# Nanobody replacements against a LysR family regulator

The target was a LysR family transcriptional regulator from a Bacillota bacterium, possibly just one domain of it.

Target sequence: MSLNLQEKNGCRLKMSQIEAFCTVIQTGSISEAARLCHITQPAVSMQVRDLEQYCQQRLLKRSNKGVTPTPAGLVVYEYCRKIMHLRQDLHLELKKFKQTP

Starting nanobody: QVQLVESGGGLVQAGGSLRLACIASGRTSRINAMAWFRQAPGKEREFVAAIDVLVGLKYYGESVKGRFTISRDNAKNTVYLQMNRLKPEDTAVYFCAATGLVPRLVRGPESYDFWGQGTQVTVSS

The site was mostly helical, comprising target residues Ile25 to Gly28, Leu36, Lys65 and a face running from Leu74 to Leu92. In the starting nanobody, numbered sequentially, CDR1 lay against target Gln26 and Thr27, CDR2 covered Leu74 to His85, and CDR3 reached from Gln26 to Asp89.

The structures and every shift in binding were computed, and none was checked by measurement. Each variant was built from and compared with the best design so far, called the reference.

## 1. Val102Ile+Arg104Leu

One would expect the Val102Ile+Arg104Leu variant to bind more weakly than the starting reference. In CDR3, Val102 had packed against target Gln26 and Arg81, with a backbone hydrogen bond to Gln26, while Arg104 only grazed Arg81. The variant had no reliable pose, leaving the loss unexplained.

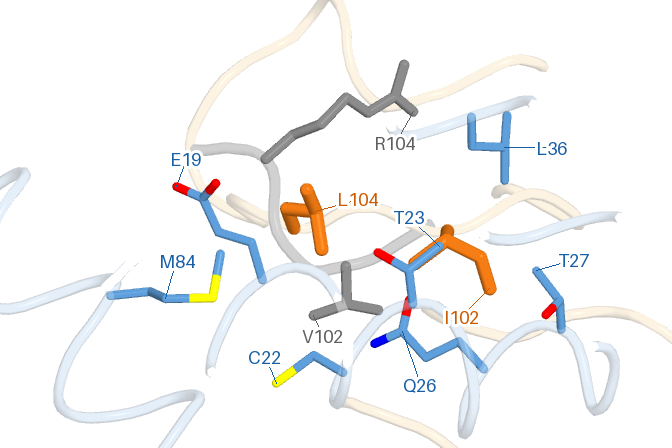
Val102Ile+Arg104Leu near target Cys22, Gln26 and Leu36, with old side chains gray, new ones orange and target residues blue. The close-ups each come from a single predicted structure, whose polar contacts are dashed; the text follows the consensus of the predictions, so the two can differ.

## 2. Leu57Ala+Leu101Phe+Arg107Tyr

The model suggested that Leu57Ala+Leu101Phe+Arg107Tyr left affinity far lower. Leu57 in CDR2 had rested on target Glu78 and Lys82, and Leu101 in CDR3 brushed Gln26 and Leu36. Arg107, also in CDR3, had hydrogen-bonded to His85 and formed a salt bridge with Asp89. The variant could not be placed confidently; lost packing or lost charge could have contributed.

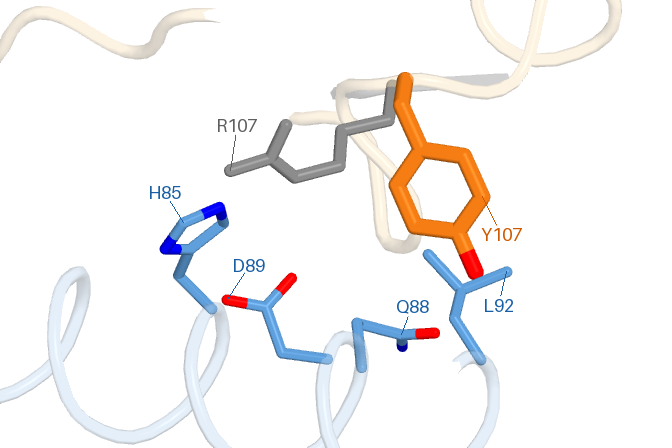
Arg107Tyr laid onto the reference pose, beside target His85, Gln88 and Asp89.

## 3. Val102Glu

The thing to know about Val102Glu is that it greatly weakened the predicted interaction. No dependable pose emerged. Although target Arg81 offered a positive charge nearby, valine had been packing against it and Gln26, so I infer that this snug position tolerated a carboxylate poorly.

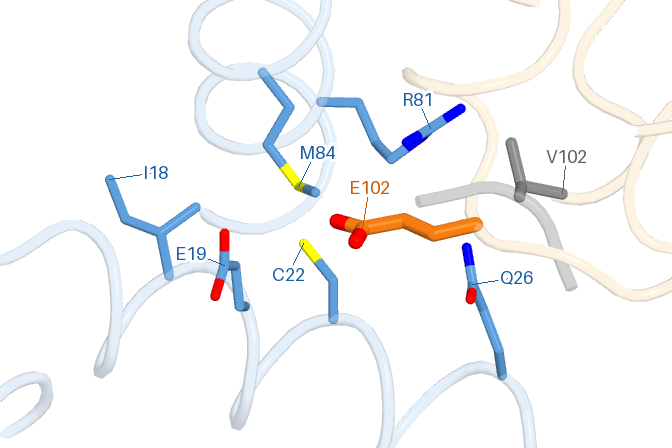
Val102Glu laid onto the reference pose, among target Glu19, Gln26 and Arg81.

## 4. Asn32Ser

The sequence containing Asn32Ser was predicted to bind more loosely. Asn32 in CDR1 had leaned on target Gln26. The shorter serine may have fallen short of that partner, though the pose was too uncertain to tell.

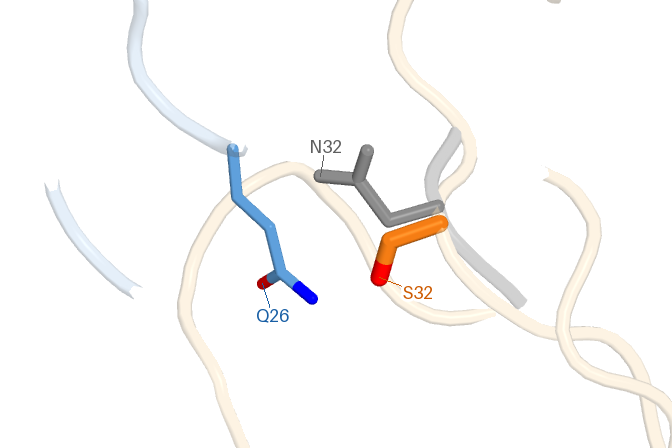
Asn32Ser beside target Gln26.

## 5. Leu57Asp+Arg107Tyr

One would expect Leu57Asp+Arg107Tyr to bind far more weakly than the reference. Aspartate put a negative charge where leucine had packed on target Glu78 and Lys82, and tyrosine could not reproduce the salt bridge to Asp89. Either might have hurt, and no trustworthy pose was found.

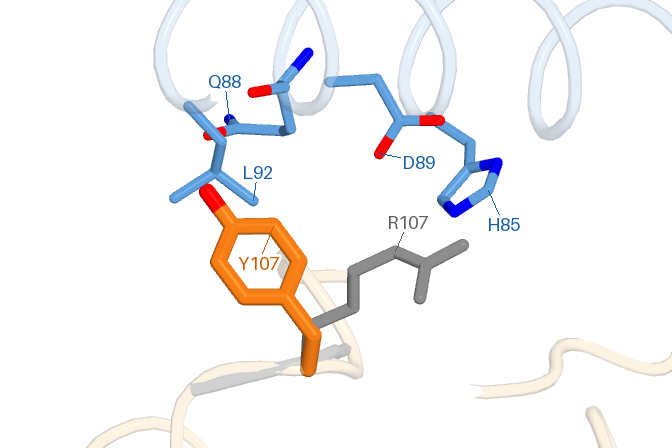
Arg107Tyr overlaid on the reference pose, near target His85, Asp89 and Leu92.

## 6. Asp52Ser+Leu54Pro+Arg107Gln

The model suggested that Asp52Ser+Leu54Pro+Arg107Gln lowered affinity sharply, with no settled pose. The variant removed the charges that paired Asp52 in CDR2 with target Arg81, and Arg107 with Asp89. Proline also constrained the CDR2 backbone where Leu54 had covered Leu74 and Tyr77. These effects could not be separated.

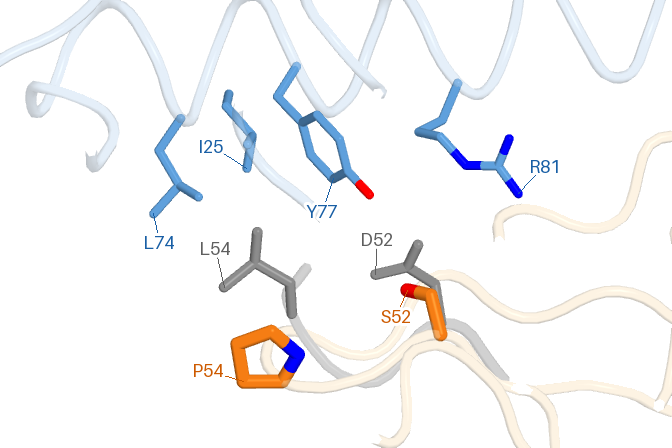
Asp52Ser and Leu54Pro laid onto the reference pose, near target Leu74, Tyr77 and Arg81.

## 7. Val102Leu+Leu105Asp+Arg107Ser

Taken together, Val102Leu+Leu105Asp+Arg107Ser weakened the predicted interaction. These CDR3 replacements altered the side chains facing target Gln26 and Arg81 (Val102), Gln88 (Leu105), and His85 and Asp89 (Arg107). Serine could not form the salt bridge, a plausible cost, but the variant's placement was unresolved.

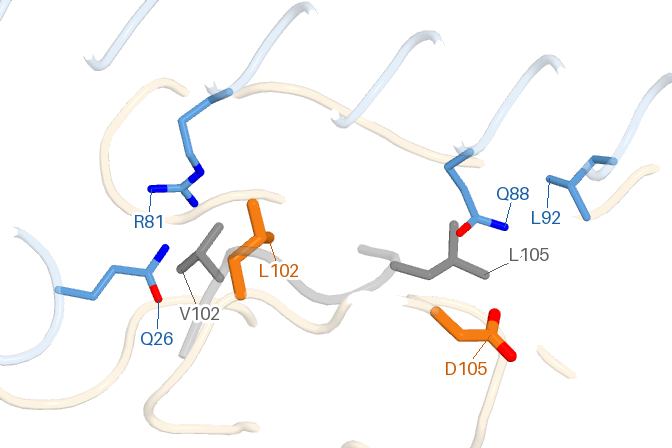
Val102Leu and Leu105Asp near target Gln26, Arg81 and Gln88.

## 8. Val55Arg+Leu105Asn

The sequence containing Val55Arg+Leu105Asn bound far more loosely in the calculation. Val55 in CDR2 had nestled against target Tyr77 and Glu78, and Leu105 against Gln88. Arginine might have paired with Glu78, but its bulk may have crowded that spot. Without a credible pose, neither replacement could be singled out.

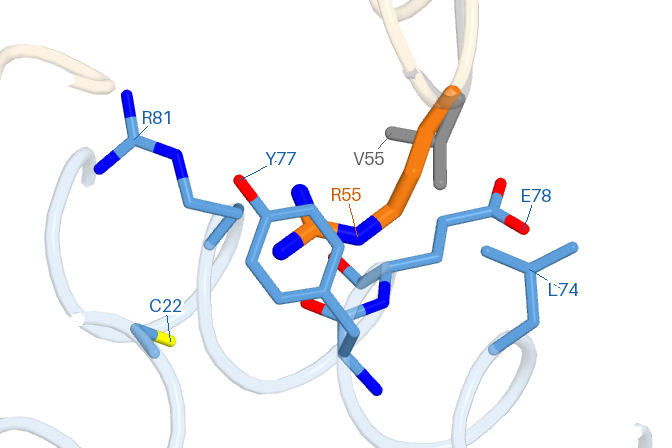
Val55Arg laid onto the reference pose, near target Tyr77, Glu78 and Arg81.

## 9. Asp52Lys+Leu57Ile+Val102Ala

One would expect Asp52Lys+Leu57Ile+Val102Ala to bind more weakly. Lysine reversed the charge facing target Arg81, isoleucine changed the branching against Glu78 and Lys82, and alanine offered Gln26 and Arg81 less surface. Any could have contributed; the pose was again indeterminate.

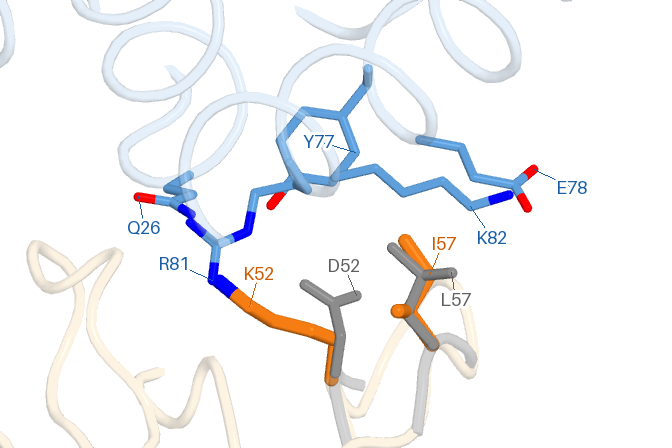
Asp52Lys and Leu57Ile laid onto the reference pose, near target Glu78, Arg81 and Lys82.

## 10. Asp52Glu+Arg104Leu+Val106Ile

The model suggested that Asp52Glu+Arg104Leu+Val106Ile raised affinity, and this variant became the reference. Glu52 kept the salt bridge to target Arg81, now also packing against it and hydrogen-bonding to His85. In CDR3, Ile106 packed on His85, which valine had only skimmed, while Leu104 grazed Gln88 instead of Arg81. Nanobody Tyr59 gained a hydrogen bond to His85 too. Longer reach at 52 and 106 probably helped, though no replacement was tested alone.

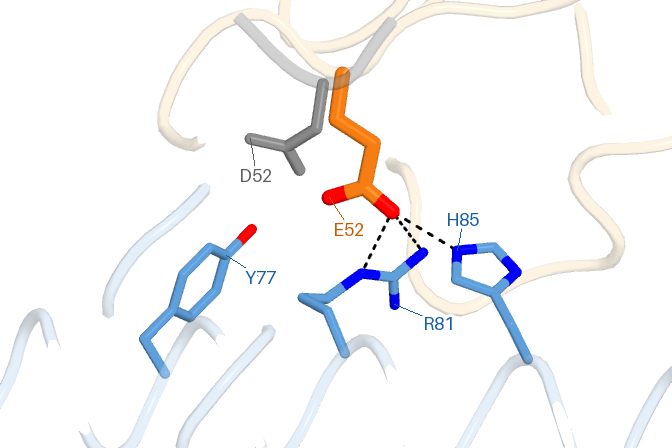
Asp52Glu with target Tyr77, Arg81 and His85.

## 11. Val102Ile+Leu105Asp

The thing to know about Val102Ile+Leu105Asp is that it strengthened the predicted interaction, so both replacements were carried forward. Ile102 retained the packing on target Gln26 and Arg81 and the backbone hydrogen bond to Gln26, but lost one that the reference made to Arg81. Asp105 packed on Gln88 as leucine had, and nanobody Val55 gained contact with Leu74.

However, target His85 lost its hydrogen bonds to Glu52 and Tyr59 and its packing with Ile106, so the contacts did not readily explain the gain. Both replacements had appeared in unfavorable combinations earlier, suggesting that context mattered.

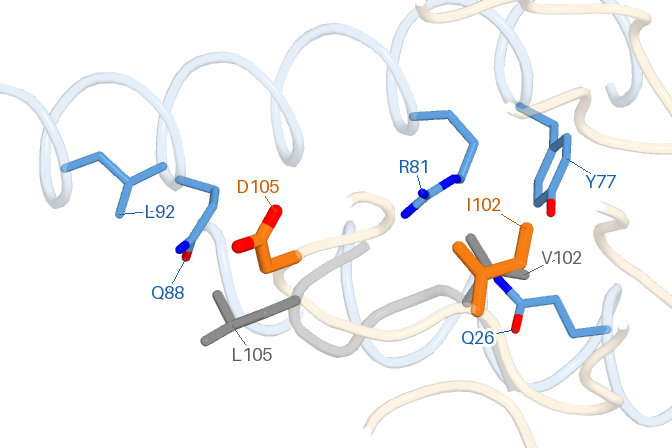
Val102Ile+Leu105Asp near target Gln26, Arg81 and Gln88.

## 12. Asp105Asn+Arg107Ser

The sequence containing Asp105Asn+Arg107Ser was computed to bind much more loosely and had no convincing pose. Asp105 had touched target Gln88, while Arg107 packed on His85 and paired with Asp89. Losing that salt bridge seemed the likelier cause, but a role for asparagine could not be excluded.

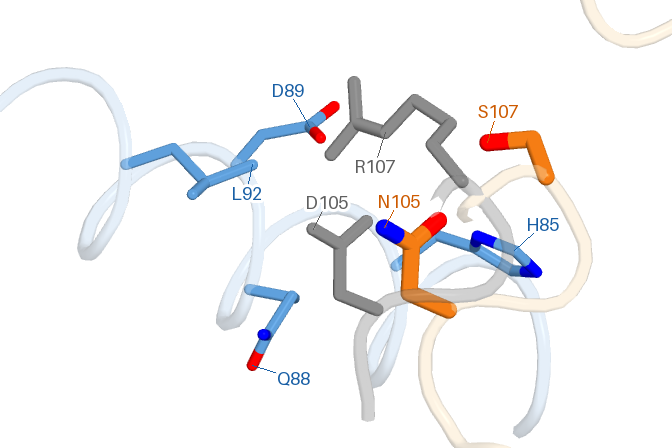
Asp105Asn+Arg107Ser near target His85, Gln88 and Asp89.

## 13. Leu54Ser

One would expect Leu54Ser to bind more weakly than the reference. Leucine had packed on target Leu74 and Tyr77, whereas serine merely brushed Ile25 and Gln26. Nanobody Glu52 and Leu57 picked up contacts with Tyr77, but Glu52 stopped packing on Arg81, and Asn32 lost its packing and hydrogen bond with Gln26. The leucine apparently served as a hydrophobic anchor that kept its neighbors in register.

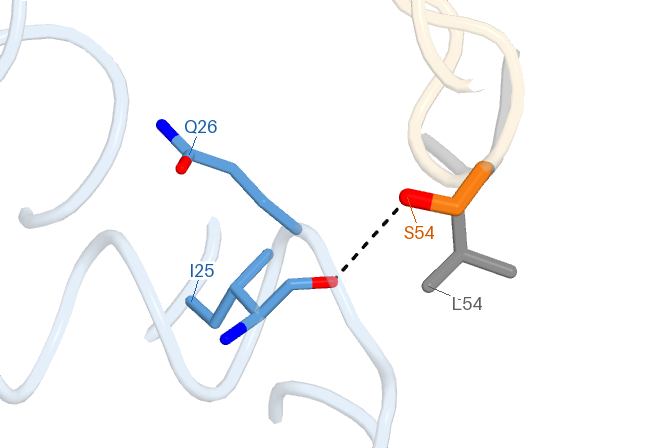
Leu54Ser near target Ile25 and Gln26, with the old binder laid onto the new pose.

## 14. Gly100Arg

The model suggested that Gly100Arg left affinity higher, making this the new reference. The CDR3 glycine had no steady target contact, and arginine only just reached target Gln26, while nanobody Arg30 gained packing on Thr27. So little direct contact hardly explained the gain; replacing a flexible glycine may have steadied the loop.

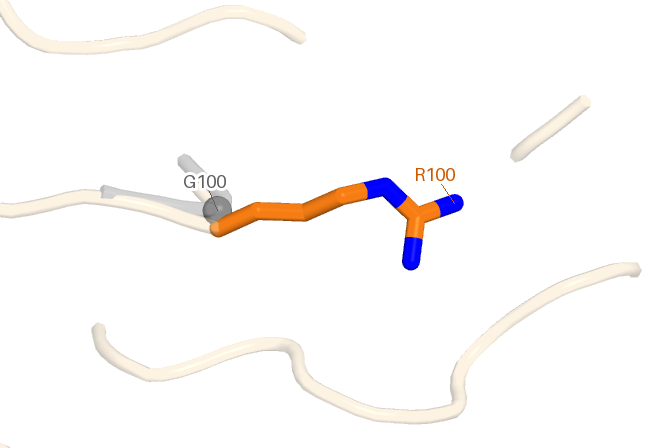
Gly100Arg, with no target residue close enough to be drawn.

## 15. Leu57Val

The thing to know about Leu57Val is that it greatly weakened the predicted interaction. Leucine had packed on target Glu78 and Lys82, but valine only grazed Arg81 and Lys82. Packing was also lost between nanobody Arg30 and target Thr27, Leu101 and Gln26, and Arg107 and His85. Leucine's length and shape seemed to help seat the whole nanobody.

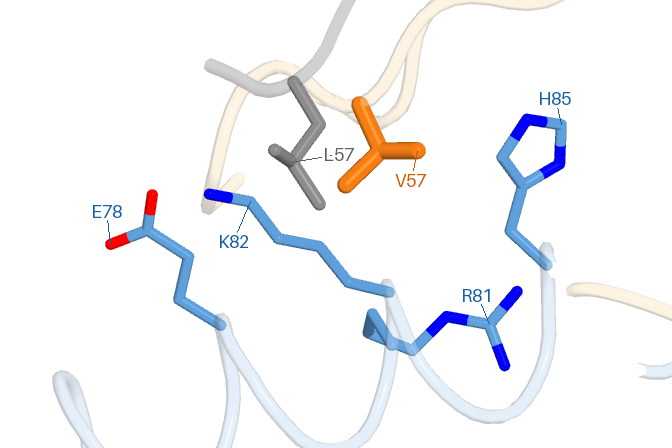
Leu57Val near target Glu78, Arg81 and Lys82.

## 16. Leu54Lys+Arg107Lys

The sequence containing Leu54Lys+Arg107Lys was predicted to bind far more loosely, and its pose was unreliable. Lys54 brought charge to the hydrophobic patch of target Leu74 and Tyr77. Lys107 preserved the charge facing Asp89 but lacked arginine's flat guanidinium group for packing on His85. Either could have been costly.

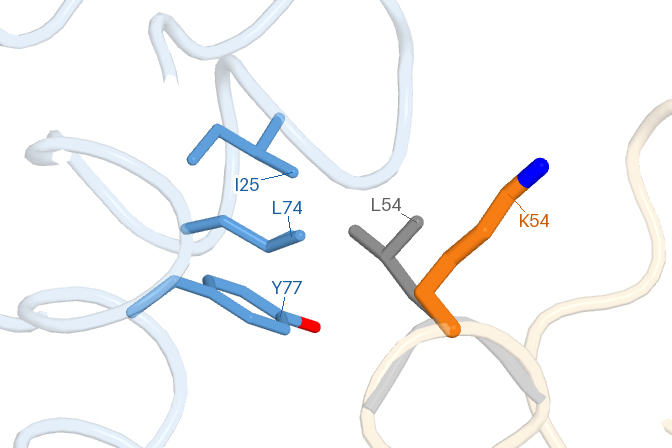
Leu54Lys laid onto the reference pose, near target Ile25, Leu74 and Tyr77.

## 17. Glu52Gln+Leu57Asn

One would expect Glu52Gln+Leu57Asn to bind far more weakly. Glutamine removed the charge paired with target Arg81, and asparagine put a polar amide where leucine had packed on Glu78 and Lys82. Both were plausible liabilities, but no firm pose was available to distinguish them.

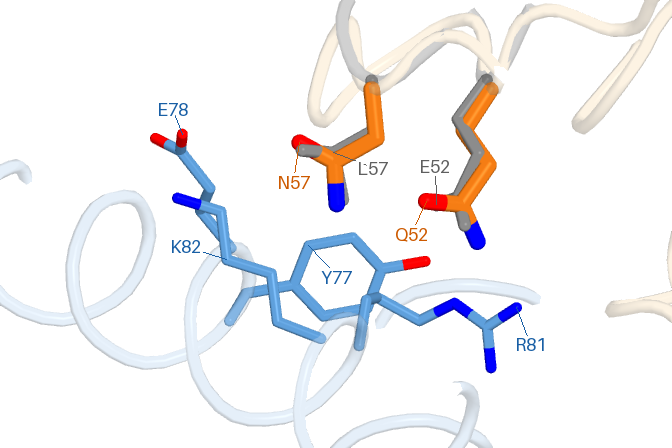
Glu52Gln+Leu57Asn laid onto the reference pose, near target Glu78, Arg81 and Lys82.

## The best design and the target's preferences

Variant 14 was the best overall, carrying Asp52Glu+Gly100Arg+Val102Ile+Arg104Leu+Leu105Asp+Val106Ile. It was predicted to bind far better than the start, with a confidently modelled interface.

Final nanobody: QVQLVESGGGLVQAGGSLRLACIASGRTSRINAMAWFRQAPGKEREFVAAIEVLVGLKYYGESVKGRFTISRDNAKNTVYLQMNRLKPEDTAVYFCAATRLIPLDIRGPESYDFWGQGTQVTVSS

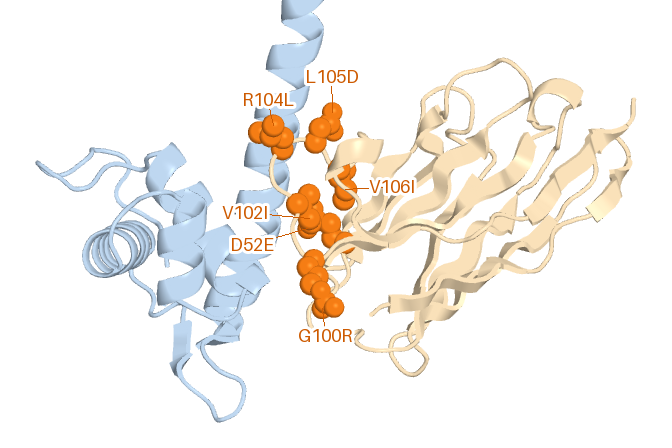
The final complex, with the target pale blue, the nanobody pale orange and side chains differing from the start shown as orange spheres.

The predictions favored a hydrophobic CDR2, with Leu54 and Val55 on target Leu74 and Tyr77, and Leu57 against Glu78 and Lys82. They also favored Glu52 opposite target Arg81 and Arg107 opposite Asp89, with Tyr59 and Arg107 resting on His85. Every variant that removed the acid at 52 or the arginine at 107 fared worse, although always alongside other replacements.

Around target Gln26, the preferred arrangement used nanobody Asn32, Leu101 and a branched hydrophobic residue at 102, with Arg30 hydrogen-bonding to the backbone of target Thr27 and Lys65. Arginine was favored over glycine at 100 despite little contact, and position 105 accommodated either leucine or aspartate against Gln88.

The clearest things to avoid, each predicted to weaken binding on its own, were shortening Leu57, putting serine at 54 or 32, and placing an acidic side chain at 102.